Biochemist: The target is a C2 domain-containing protein from Putridiphycobacter roseus.

Its sequence is: MFTACQKKGCQTIYAINYSPSAEKQDGSCIYYTKGNISKIELSNFPKMDLNNEPWDADSPADIFIRYTDSMDVVKYQTAELVDVNDVVSWIFPLPIGFNKNEGVVYFKVYEADDFTVESMGIIPLDFDAYMHEANNELNKYPDSIMVSQDEIELKIFVDWTV

The starting minibinder is: DPERRLYELAREALEIVEAGGPDALDAARDYLSERVPEYEVRVRDLSNRPYRYDIVQVAVSGDDIVVSDGYIRFDFIPKSLLQ

The two are predicted to dock like this:
Amino acid sequence: MFTACQKKGCQTIYAINYSPSAEKQDGSCIYYTKGNISKIELSNFPKMDLNNEPWDADSPADIFIRYTDSMDVVKYQTAELVDVNDVVSWIFPLPIGFNKNEGVVYFKVYEADDFTVESMGIIPLDFDAYMHEANNELNKYPDSIMVSQDEIELKIFVDWTV
Amino acid sequence: DPERRLYELAREALEIVEAGGPDALDAARDYLSERVPEYEVRVRDLSNRPYRYDIVQVAVSGDDIVVSDGYIRFDFIPKSLLQ
């Protein structure tokens, strides 16, 4: 007597090749373990500093972002955008890479003047929350991640890779 | 895709700046202006600024596009916005 062949495949819901019709796990699961930041969109930021004064008395804010690892080591800094009043974007033709298990990273948003910089805010992000099964199966490997804290809103565009 | 095209042209213009000479910035601006006549092209030398980065980036605010390596900055401003 021959048993009918079971459909084999990846039964792990967080794998990129998850097969909901698979009846038997066959070790074929593939996961993204790396990502590349291709674009950062700043859609909101505070218009006044902590003293309720304009960041730049003569013009709108000049804004840039520092991307740091969990040890506060700067990995990347964006160009300054001058006289920012609306949604702005930074596009990285050489994308900023990250790996699974790197821990929390920080997006630190600054206002620049001629001689000094002033922090507008710091947004933490744990990319593992979008790669590991533990947090949200419906939000794995999104094309973009929206993060916000206080008056700062960022959209992080990610190209996920194996 | 204007950001990708402007990035590629700006990298060519950066080679003109690197070649040097007293008119290198003007030559780079003219190179870009001839190839993207729909934009007002501005060039700034950032080499004397106290804070730095060294990665070529594209930044977008509205319809304005900036390409910079942290030392030289090109601004591309659509002429339709200048009136």

Structural biologist: All structures and binding outcomes here are computer predictions, not measurements.

Biochemist: Do the binder substitutions R44K, N48D, S61K and V66Q bring a gain in affinity?

Structural biologist: Yes, predicted affinity improves, making this the working design. In strand 2, S61 only grazes target V88, whereas K61 rests against it and hydrogen bonds to the target backbone at V82 and D83. In strand 3, Q66 bonds to target E80's backbone, replacing a bond from binder R73. These additions may help, but no substitution is isolated.

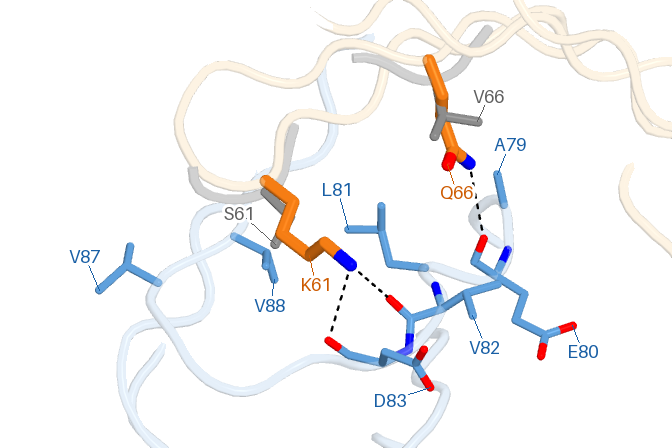
S61K and V66Q near target E80, V82, D83 and V88, with old side chains gray, new ones orange and target residues blue. In every panel, a dashed line is a polar contact in that particular model; the text follows the consensus of the predictions, so the two can differ.

Biochemist: Do Y53L, V60Q, G62S and Q66R make the binder stick better?

Structural biologist: No, predicted binding is far worse, with no reliable placement on the target. In the working design, V60 pairs backbone to backbone with target S89. Glutamine favors strands less than valine and might disturb that pairing, though any of the four could contribute.

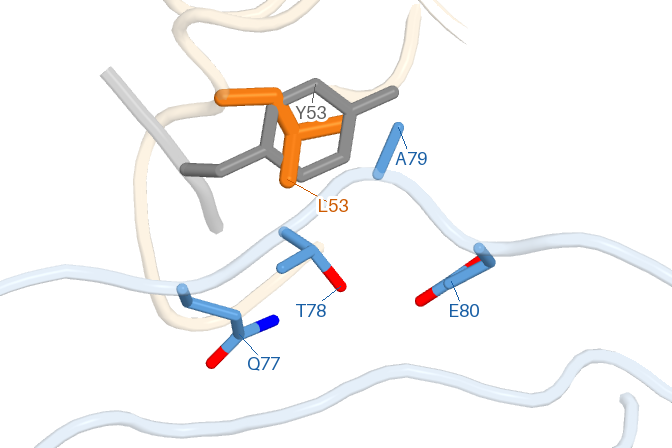
Y53L beside target Q77, T78 and A79.

Biochemist: Does the variant with R49H and K61S hold on more tightly?

Structural biologist: Seemingly yes, by prediction, and both carry forward. Binder loop residue 49 trades a salt bridge with target E80 for a hydrogen bond, while S61 gives up lysine's bonds to the target backbone. These contacts do not explain the gain.

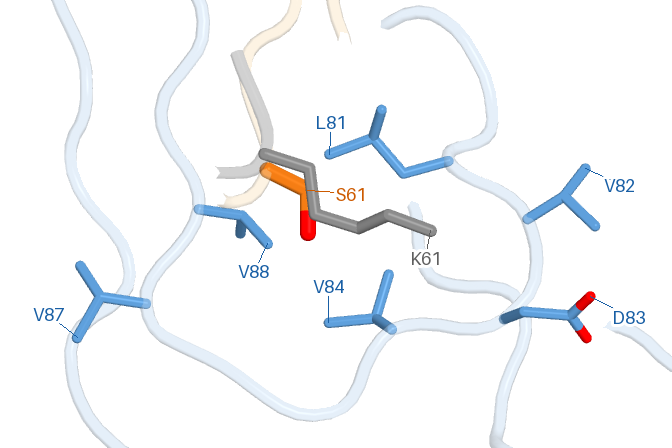
K61S near target V82, D83 and V88.

Biochemist: Is S61K alone a gain-of-affinity substitution?

Structural biologist: Yes, computed affinity improves, so lysine returns to the working design. It again meets target V88 and the backbone of V82 and D83, probably because its long side chain carries an amine to carbonyls beyond serine's reach. This also points to R49H as the source of the previous gain.

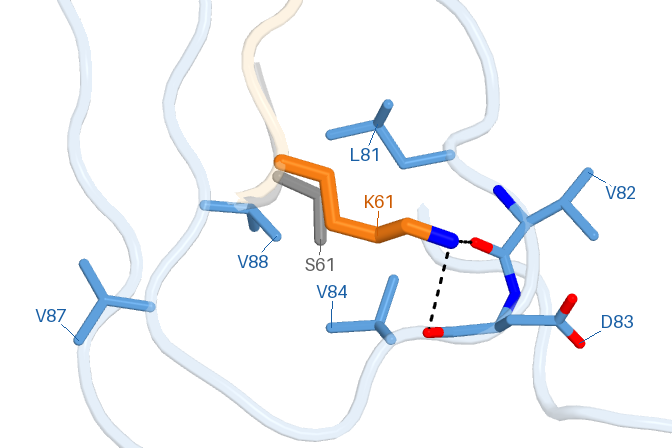
S61K near target V82, D83 and V88.

Biochemist: Do R4A, H49R, I55S and Q57D improve binding?

Structural biologist: Yes, modelled binding improves, and all four stay. Residue 49 moves from target E80 to a salt bridge with D114, while binder D48 and P50 settle against target F115. S55 sheds isoleucine's contacts with target F92 and I96 but bonds to Q77's backbone. In strand 2, D57 adds a hydrogen bond to target Y76. Binder position 4 makes no lasting contact. The loop's broader attachment may help, but credit belongs to the set.

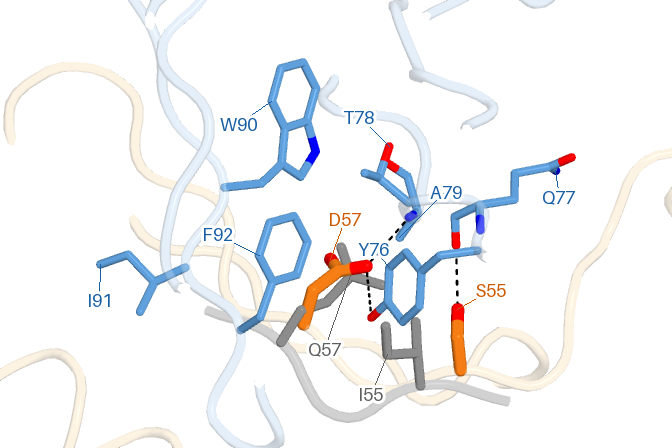
Q57D and I55S beside target Y76, Q77, A79 and F92.

Biochemist: Does the design with S33A and Y53L grip more tightly?

Structural biologist: Seemingly not; its predicted grip loosens greatly. Position 33, in helix 2, has no stable target contact. In the loop, Y53 lies against target V74, Y76 and Q77, while leucine keeps only Q77. Binder D48 and Y51 also lose target F115, suggesting that the loop shifts in this combination.

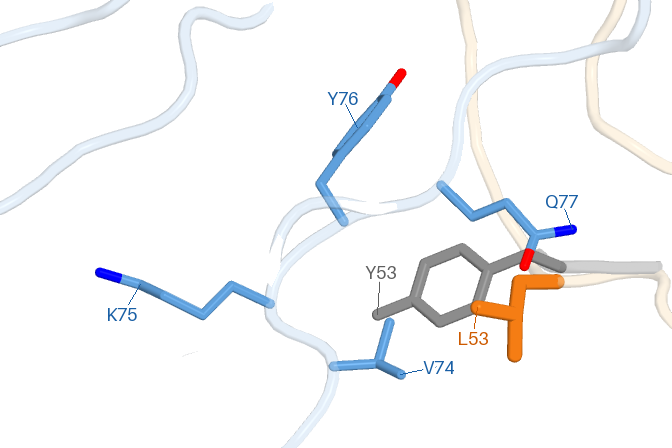
Y53L near target V74, Y76 and Q77.

Biochemist: Do R49I, D57R, A59G and R73N raise affinity?

Structural biologist: No, predicted affinity falls sharply, and the bound arrangement is uncertain. The set removes arginines that pair with target D114 and E80, reverses the charge beside target Y76, and deletes the methyl group nestled against target L81 and W90. Their effects cannot be separated.

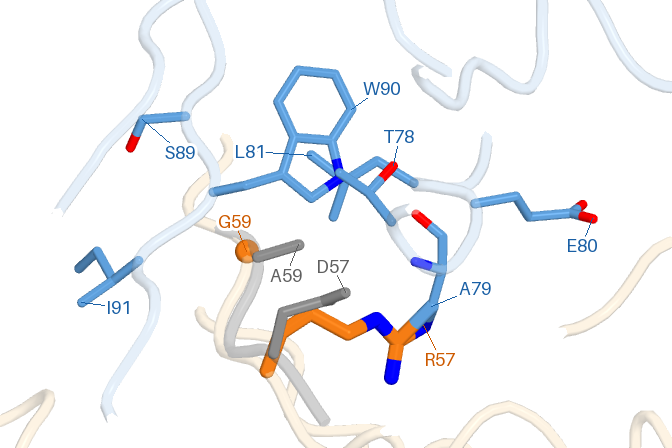
D57R and A59G near target T78, L81 and W90.

Biochemist: Does the binder stick better with R49K, R52Q, S55H and Q66A?

Structural biologist: No, computed binding is much worse. K49 pairs with target E80 instead of D114, H55 loses serine's bond to target Q77, and A66 loses glutamine's bonds to target E80 and V82. Q52 gives up only a glancing contact. Binder Y51 also loses contacts, so the damage may be cumulative.

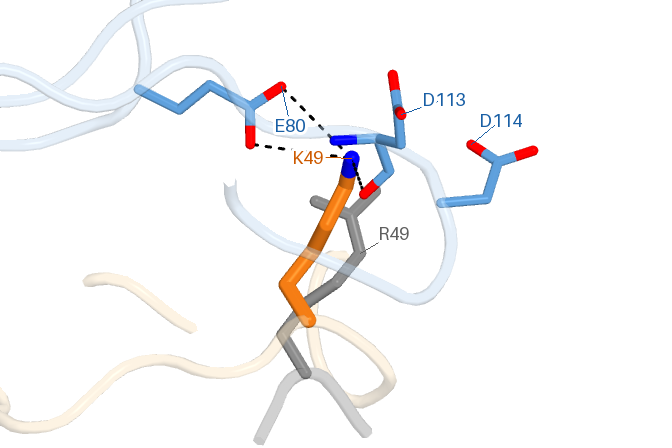
R49K with target E80 and D114.

Biochemist: Does the variant with Y7M and R49S hold on more firmly?

Structural biologist: Seemingly not; its modelled hold is far weaker. In helix 1, methionine preserves tyrosine's contact with target P93. S49, however, leaves target D114, and its loop neighbors lose contacts with target F115 and E80. That suggests a loop problem without clearing Y7M.

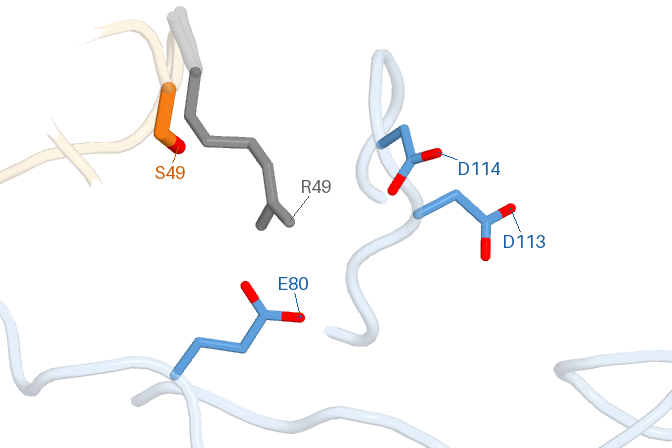
R49S with target E80 and D114.

Biochemist: Is there an affinity gain from Y53L, D64S, D69N and R73S?

Structural biologist: Yes, predicted affinity improves, and this becomes the working design. L53 keeps target V74 and Q77 but loses Y76. Strand 4 loses R73's salt bridge to target E80, against which binder L46 and Y51 now rest. Positions 64 and 69 make no lasting contact, though removing their negative charges might suit this acidic target. Leucine at 53 is evidently acceptable in this company, which does not show that it helps.

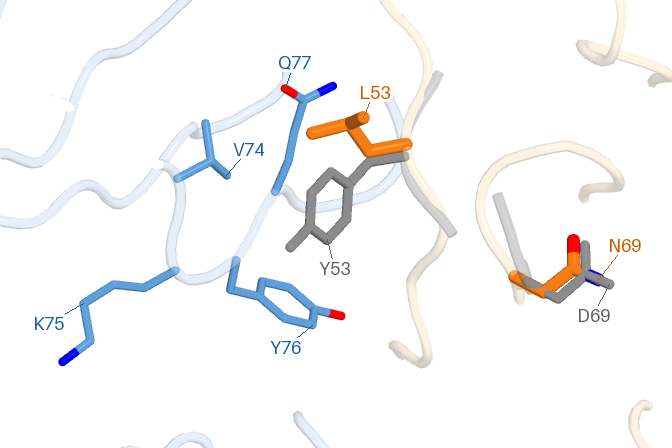
Y53L and D69N with target V74, Y76 and Q77.

Biochemist: Do E3R, D48W, L53V and A59S make it bind better?

Structural biologist: No, expected binding is far worse, and no dependable complex emerges. All four original residues touch the target. Serine puts a hydroxyl beside hydrophobic target L81 and W90, and tryptophan might crowd target F115, but both explanations are conjecture.

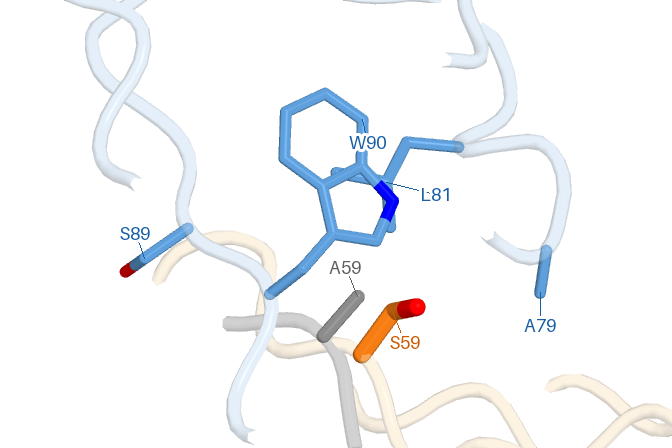
A59S beside target L81 and W90.

Biochemist: Does the R49L variant hold on more tightly?

Structural biologist: Seemingly not; its predicted grip stays similar, so the working design keeps arginine. Leucine gives up the salt bridge and backbone hydrogen bond to target D114 and leans on neighboring F115. Nonpolar contact with that ring apparently compensates, so the salt bridge looks replaceable.

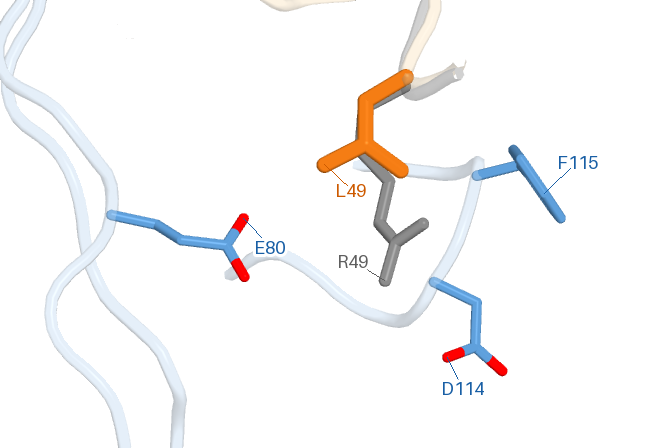
R49L near target D114 and F115.

Biochemist: Do D48L, R49E, Y51Q and D57T increase affinity?

Structural biologist: No, computed affinity drops steeply. Binder Y51 touches target F64, E80, A112, F115 and V117, whereas glutamine meets only V74. L48 loses target F115, E49 swaps target D114 for Q77, and T57 loses hydrogen bonds to target Y76 and A79. Removing the aromatic ring plausibly matters, among several losses.

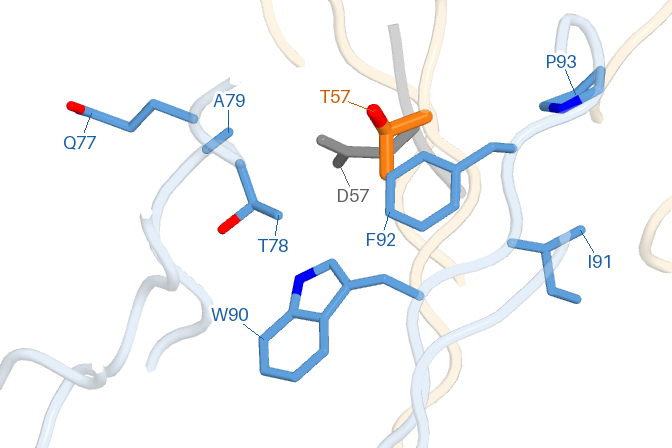
D57T near target T78, A79, W90 and F92.

Biochemist: Do D48N and G70N help the binder stick?

Structural biologist: No, predicted binding is much worse. N48 leaves target F115, and binder R49 loses its backbone bond to target D114 while pairing with target D62 and E80. Loop residue G70 only brushes target A79, but glycine may permit a backbone shape that matters. Either substitution could be responsible.

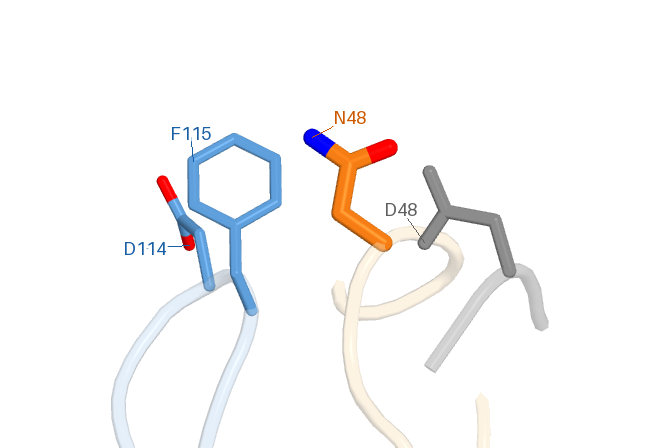
D48N beside target D114 and F115.

Biochemist: Is the grip tighter with R29A, K44E, Y51D and L53E?

Structural biologist: Seemingly not; the modelled grip is far looser. D51 gains a salt bridge to target R66 but forfeits tyrosine's broad packing, and E53 loses target V74. Binder positions 29 and 44 have little or no contact. Lost nonpolar surface and added negative charge probably outweigh the new pair.

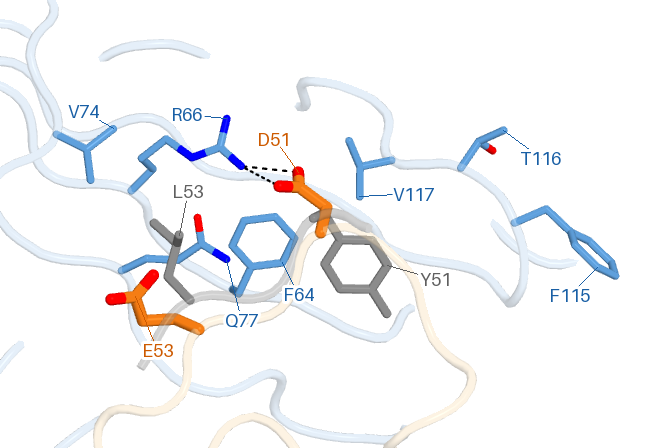
Y51D and L53E with target F64, R66, V74 and F115.

Biochemist: Is R49E a gain-of-affinity substitution?

Structural biologist: No, it greatly reduces predicted affinity. Glutamate loses target D114 and sits near target E80, while binder D48 and P50 leave target F115. Since uncharged leucine is tolerated, repulsion is a likelier cause than the missing salt bridge alone.

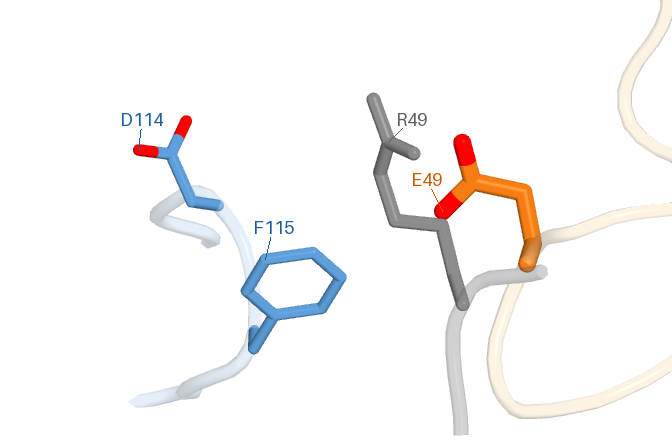
R49E near target D114 and F115.

Biochemist: Which design is best overall?

Structural biologist: The working design, predicted to bind far better than the start. It carries R4A, R44K, N48D, Y53L, I55S, Q57D, S61K, D64S, V66Q, D69N and R73S.

Its sequence is: DPEARLYELAREALEIVEAGGPDALDAARDYLSERVPEYEVRVKDLSDRPYRLDSVDVAVKGDSIQVSNGYISFDFIPKSLLQ

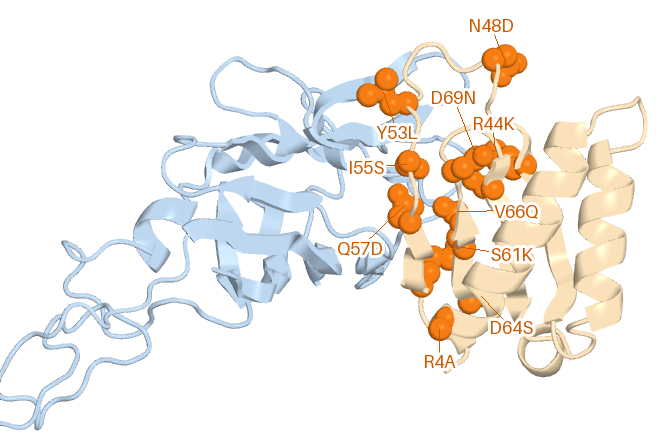
The final complex, with the target pale blue, the binder pale orange and side chains that differ from the start as orange spheres.

Biochemist: What does this target want from a binder?

Structural biologist: The predictions favor a strand whose V58 and V60 pair with the backbone of target I91 and S89. Along it, D57 bonds to target Y76, small A59 fits against target L81 and W90, and long K61 reaches the target backbone, as does nearby Q66. Of these, only lysine's benefit is isolated.

They also favor a loop with aromatic Y51 against the target's F64, F115 and V117 patch, and D48 and P50 against target F115. Binder position 49 accepts arginine or leucine, with histidine favored in an earlier setting, while 53 takes tyrosine or, depending on context, leucine. The predictions argue against glutamate at 49 and, less certainly because those substitutions come in groups, against smaller polar residues at 51 or replacing D48, D57, A59 or V60.